Designing a minibinder against the regulator YhcF

The target is YhcF, a GntR-family DNA-binding transcriptional regulator from Dermacoccaceae: MFIPQRNAAVAGENAKVFTIDRESAQPTYEQICDQVAEGVRAGDFVVGSKLPTVRGLAADLRIAPGTVAKAYTELERSGLIVTRGRAGTFICAGQDTAAEELERAARELVVRVRRWNPARADVLAVVEQALKQDGIN

The starting design is a 69-residue minibinder: SSEEDAEAMVLELKAAGGISLESFSAAELREEREIYRELKEKVAGRPEYNRILDQGIASVERELARQAQ

Co-folded model of the target and the binder:
Amino acid sequence: MFIPQRNAAVAGENAKVFTIDRESAQPTYEQICDQVAEGVRAGDFVVGSKLPTVRGLAADLRIAPGTVAKAYTELERSGLIVTRGRAGTFICAGQDTAAEELERAARELVVRVRRWNPARADVLAVVEQALKQDGIN
Amino acid sequence: SSEEDAEAMVLELKAAGGISLESFSAAELREEREIYRELKEKVAGRPEYNRILDQGIASVERELARQAQ
């Protein structure tokens, strides 16, 4: 039997890598979301890493199960995780995936607008404005 | 679909129903109740899922009442 020292095994034990500050003004579900997103950006969570069940994480962190459920729902809406029924919940975005999605989206924008021959500066200004509206730095 | 995702989450919450509520603060319990209410909106046409969520809300409300004494 060979068990590679890979992210899937580490992620299955990673319930203890979450830290909850109950005295923070930030809601607990947002703290979970931020920590998963940071783990993806930093490469600590890779595509295919398995997250704990709602029940398992709630028990490990001693937080209400609905809080975990809300966090997982928000993470799935953001495209960072996917739920596969009884098989569990998995990271589906990685460092490369986020960069690839940005590159793909940029190409789609160019394809969609090229027939109107927009000026380069106008395209950049519109994108910059959209980023400001969504709070992206 | 969004409705199917919400139904799966309700089943996850049913599976977690053995977790004791006594260790949670009133603020945490109010958040839990609001989460259940939001899920009820997403599964409004499904009585089996609504019943699960109503039972969860009732449990949260009983513990909130106990803590207020």

The site centres on two target helices, one bearing Val54 and Arg55, the other Pro65, Gly66, Ala69 and Lys70, with Ile63 and Ala64 in the loop between. The binder meets it with its first two helices and their connecting loop. Every structure and outcome here is computed, and nothing is measured. Each variant is compared with the parent sequence, the best design so far.

Do F24Y, E28Q and I35K together make a better binder? Prediction: no, a far worse one. In the parent, binder Phe24 rests on target Ile63 and Ala64, binder Glu28 pairs with target Arg22, and binder Ile35 lies against target Gly66 and Lys70. The variant cannot be placed reliably, and no single mutation can be blamed.

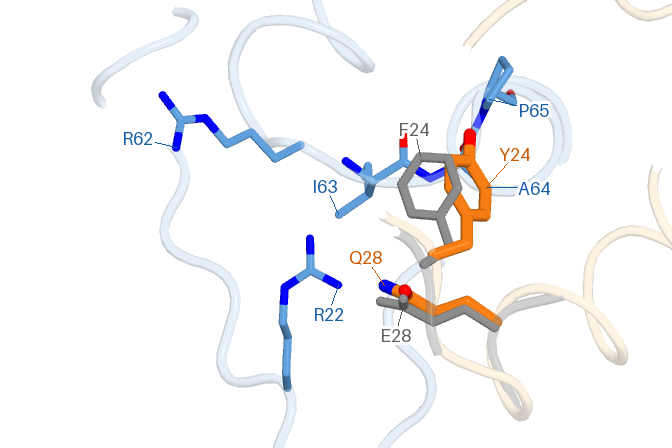
F24Y and E28Q overlaid on the parent pose near target Arg22, Ile63 and Ala64, with old side chains gray, new ones orange and target residues blue. Each close-up shows one of several predicted models, with close polar atoms joined by dashes; the text counts only contacts that most of the models share.

What consequence do L13N, E28R and E32A have? Prediction: binding becomes much weaker, with no dependable pose. Binder Leu13 normally covers target Pro65 and Ala69, while binder Glu32 hydrogen-bonds to the backbone of target Gly66 and Thr67. Losing either could matter, as could turning position 28 positive beside target Arg22.

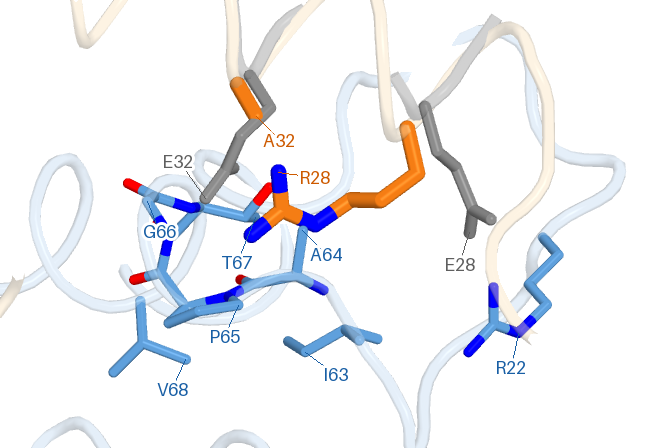
E32A and E28R overlaid on the parent pose near target Arg22, Gly66 and Thr67.

Does A15E leave affinity intact? Prediction: affinity actually increases. Binder residue 15, in the first helix, only grazes target Arg55 before and after. Elsewhere, binder Lys42 no longer sits close to the like-charged target Arg77, but the contacts offer no clear explanation. A15E is carried forward.

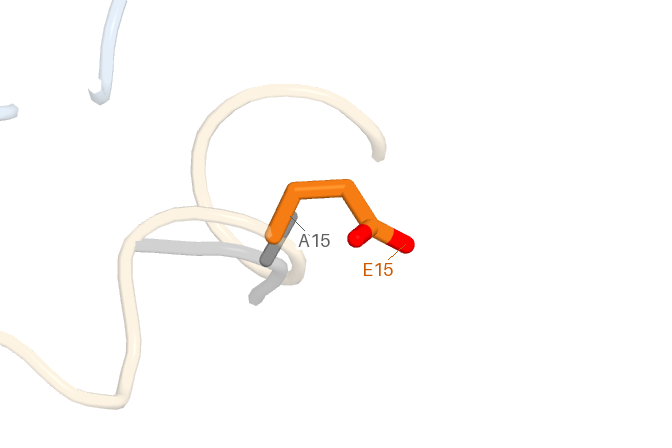
A15E, with no target residue near enough to draw.

Do E12A, I19V and E38G help or hurt? Prediction: they hurt. In the binder's first helix, Ala12 still touches target Val54 but lacks the glutamate's hydrogen bond to its backbone. The shorter binder Val19 keeps target Pro65 but loses Arg55 and Ala58, and binder Gly38 gives up a salt bridge to target Lys70. These losses seem to outweigh new contacts at binder Asp5 and Met9.

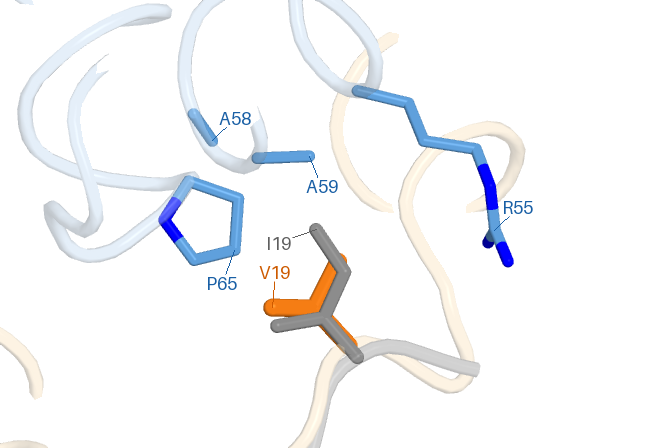
I19V beside target Arg55, Ala58, Ala59 and Pro65.

Is the variant with V10T, G18D and E41R a stronger binder or a weaker one? Prediction: a stronger one. Binder positions 10 and 41 make no lasting target contact in either form. In the binder's loop, Asp18 forms a salt bridge with target Arg55 where glycine offered nothing. That is a plausible cause, though this variant cannot separate the mutations. All three enter the parent sequence.

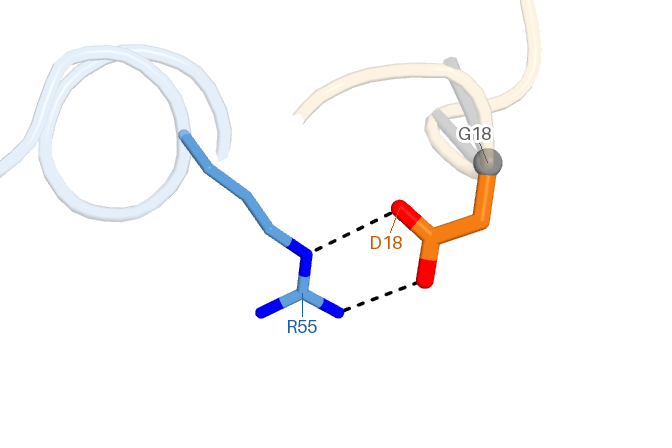
G18D beside target Arg55.

Does K42Q make a better binder? Prediction: no, it is about the same. Neither lysine nor glutamine at this position in the binder's second helix engages the target consistently, so there is probably little to gain or lose. The parent keeps Lys42.

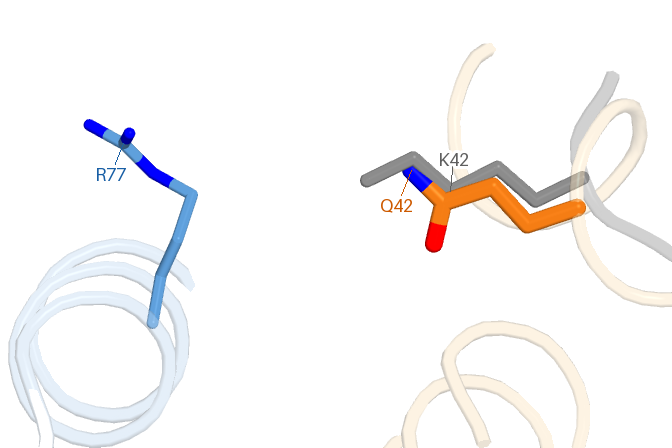
K42Q near target Arg77.

What does L13I do to binding? Prediction: binding becomes weaker. Leucine in the binder's first helix meets target Pro65 and Ala69, whereas isoleucine here meets Gly66 and Ala69. Both are hydrophobic, but isoleucine branches closer to the backbone and may fit the helix and this surface less well.

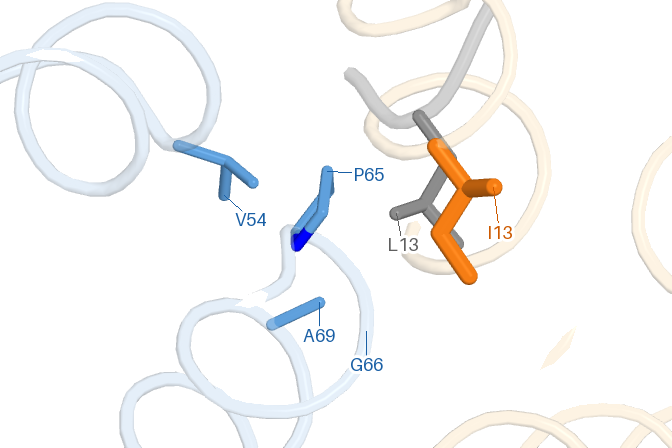
L13I among target Val54, Pro65, Gly66 and Ala69.

Does affinity survive A16D? Prediction: no, it drops sharply. Binder Ala16, in the first helix, nestles against target Arg55 and Pro65. Aspartate trades that packing for a salt bridge with Arg55, and binder Glu12 loses its hydrogen bond to target Val54. The spot seems too snug for a larger, charged group, even one with a partner.

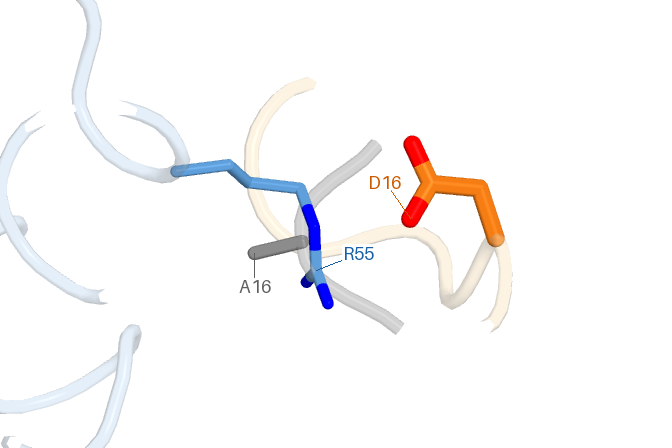
A16D beside target Arg55, with the parent overlaid on the variant's pose.

Does D18G help or hurt? Prediction: it hurts badly. Glycine in the binder's loop scarcely reaches target Arg55, so the salt bridge goes, along with the hydrogen bond from binder Glu12 to target Val54. Because binder Thr10 and Arg41 remain, this reversal isolates Asp18 and suggests that it drove the earlier gain.

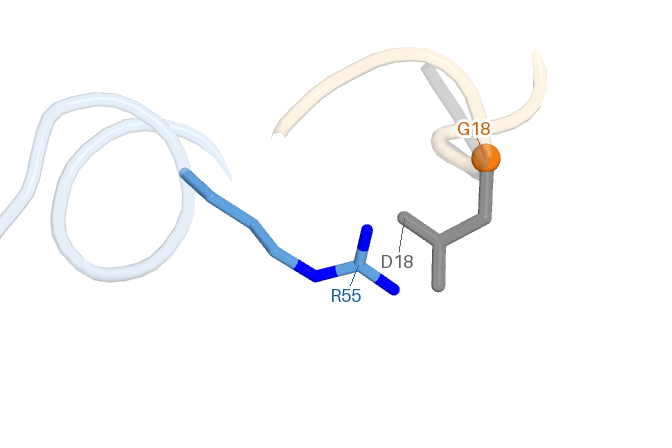
D18G beside target Arg55.

Which better describes the variant with F24M, E32K and I35T, stronger or weaker? Prediction: far weaker. The mutations replace the binder's ring against target Arg62, Ile63 and Ala64, its hydrogen-bond partner for target Gly66, and its hydrophobic contact with target Gly66 and Lys70. No trustworthy pose emerges, and their shares cannot be told apart.

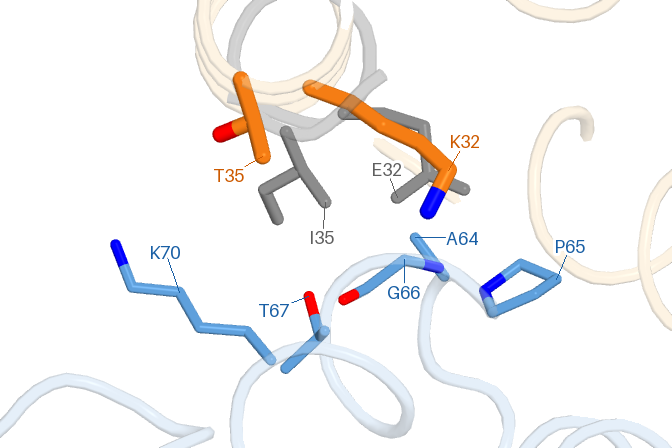
E32K and I35T overlaid on the parent pose near target Pro65, Gly66 and Lys70.

Does L13Q improve the binder? Prediction: no, it makes a much worse one, with no convincing placement. Glutamine puts a polar amide where binder Leu13 covers target Pro65 and Ala69. Those nonpolar side chains offer no hydrogen bonds, which may also help explain the variant containing L13N.

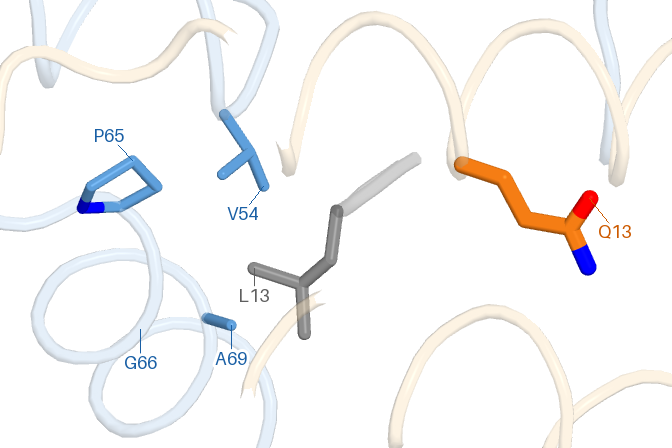
L13Q overlaid on the parent pose near target Pro65 and Ala69.

What consequence does D5F have? Prediction: binding becomes stronger. Binder Asp5, early in the first helix, sits near the like-charged target Glu76. Phenylalanine removes that pairing and lies against target Tyr72, Thr73, Glu76, Ile81, Thr83 and Thr89, between helix and strands. Binder Ala8, Met9 and Glu12 also gain contacts, with target Thr83, Tyr72 and Thr53 respectively. Less repulsion and more buried surface probably both contribute. D5F joins the parent sequence.

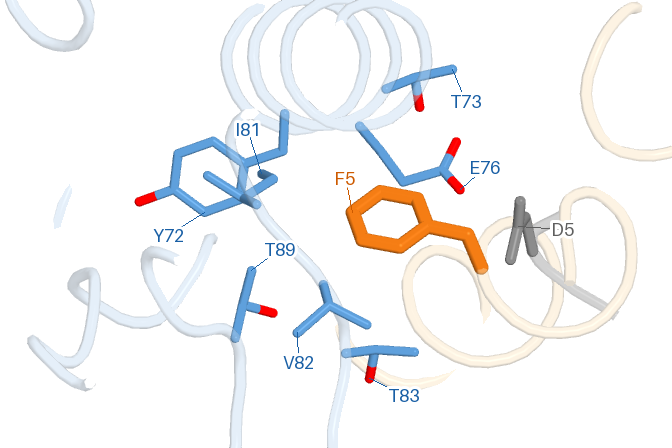
D5F among target Tyr72, Thr73, Glu76, Ile81, Thr83 and Thr89.

Do F5Y, M9I and D18S leave affinity intact? Prediction: no, affinity drops. Binder Tyr5 adds a hydrogen bond to the backbone of target Tyr72 but loses target Ile81 and Thr89. Binder Ile9 touches target Ala69 and Tyr72, as methionine does, while binder Ser18 gives up the salt bridge to target Arg55. Given D18G, that loss could suffice, so tyrosine's own effect is unresolved.

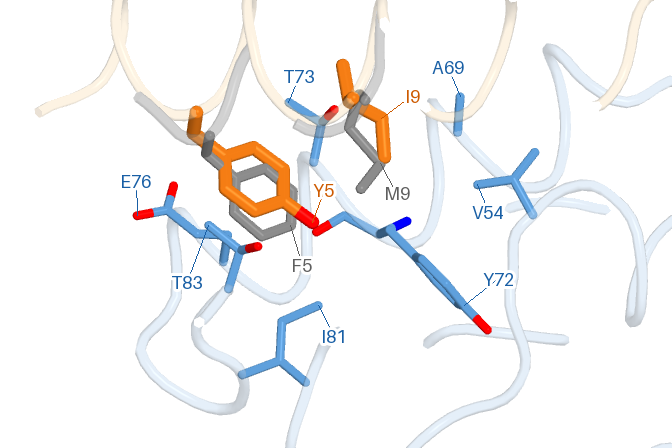
F5Y and M9I near target Ala69, Tyr72, Glu76 and Thr83.

Does F24D help or hurt? Prediction: it hurts greatly. The ring in the binder's loop rests on target Ile63 and Ala64, whereas aspartate only brushes Ala64. Binder Asp18 also loses its salt bridge to target Arg55, suggesting that Phe24 both supplies hydrophobic contact and holds the loop in position.

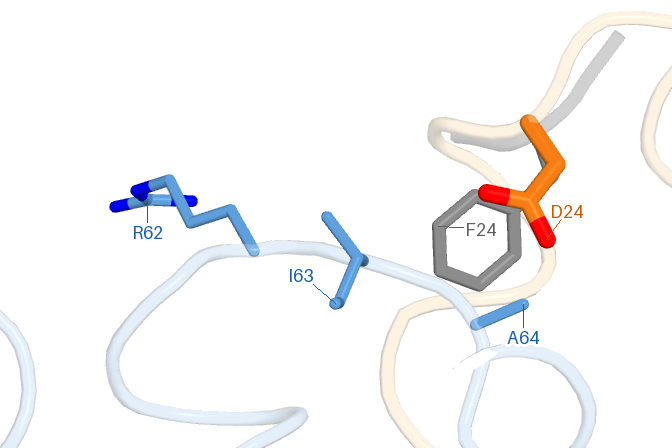
F24D beside target Arg62, Ile63 and Ala64.

Is the E32K variant stronger or weaker than its parent? Prediction: much weaker, and its pose is uncertain. Binder Glu32, in the second helix, lies against target Pro65 and Gly66 and hydrogen-bonds to the Gly66 backbone. The start of a helix exposes backbone NH groups that suit a carboxylate. Lysine cannot accept their hydrogen bonds, nor could the earlier alanine, which likely contributes to the losses.

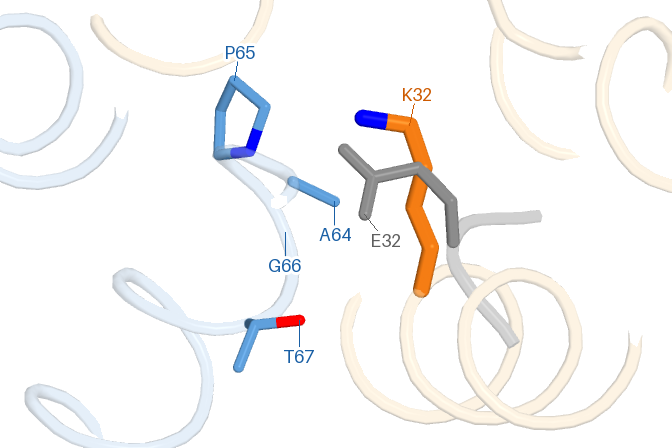
E32K overlaid on the parent pose near target Pro65, Gly66 and Thr67.

Do L13I, A16R and I35A make a better binder? Prediction: no, a far worse one. Binder Ile13 keeps target Pro65 and Ala69 this time, but binder Arg16 loses Pro65 and hardly touches Arg55, and binder Ala35 keeps target Gly66 without Lys70. New contacts at binder Met9, Glu15 and Phe24 evidently do not compensate. Crowding at position 16 would fit the A16D result, though L13I is already unfavorable alone.

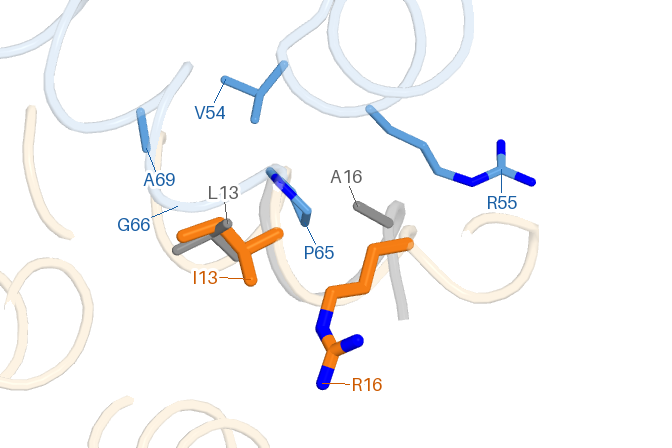
L13I and A16R near target Arg55, Pro65 and Ala69.

The best design overall carries D5F, V10T, A15E, G18D and E41R. It is predicted to bind far better than the start, with a confidently modelled interface: SSEEFAEAMTLELKEAGDISLESFSAAELREEREIYRELKRKVAGRPEYNRILDQGIASVERELARQAQ

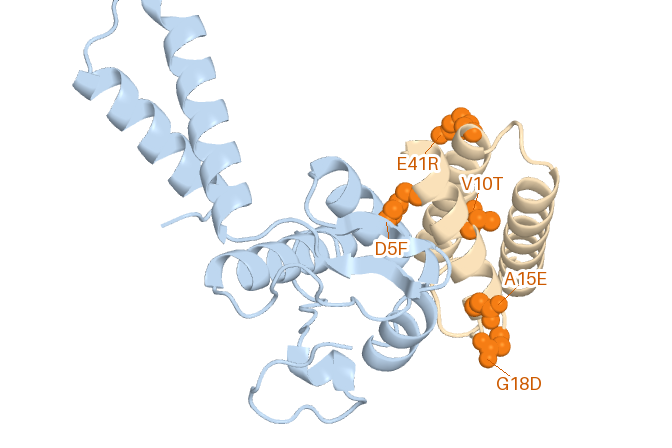
The final complex, with the target pale blue, the binder pale orange and side chains that differ from the start as orange spheres.

So what does this target want? The predictions favor hydrophobic binder side chains at three places: phenylalanine at 5 against target Tyr72 and the nearby strands, leucine at 13 over target Pro65 and Ala69, and phenylalanine at 24 on target Ile63 and Ala64. They favor a small alanine at 16, and acids at 18 for target Arg55 and at 32 for the backbone of target Gly66. Glutamate at 15 is also favored, for unclear reasons. Binder Met9, Glu12, Ile19 and Ile35 complete the interface and seem worth keeping, though none is changed alone.

The predictions argue against polar residues or isoleucine at binder position 13, larger charged residues at 16, aspartate at 24, and losing the acid at 18 or 32. A salt bridge appears to pay when it adds to the packing, as at 18, but not when it displaces it, as at 16.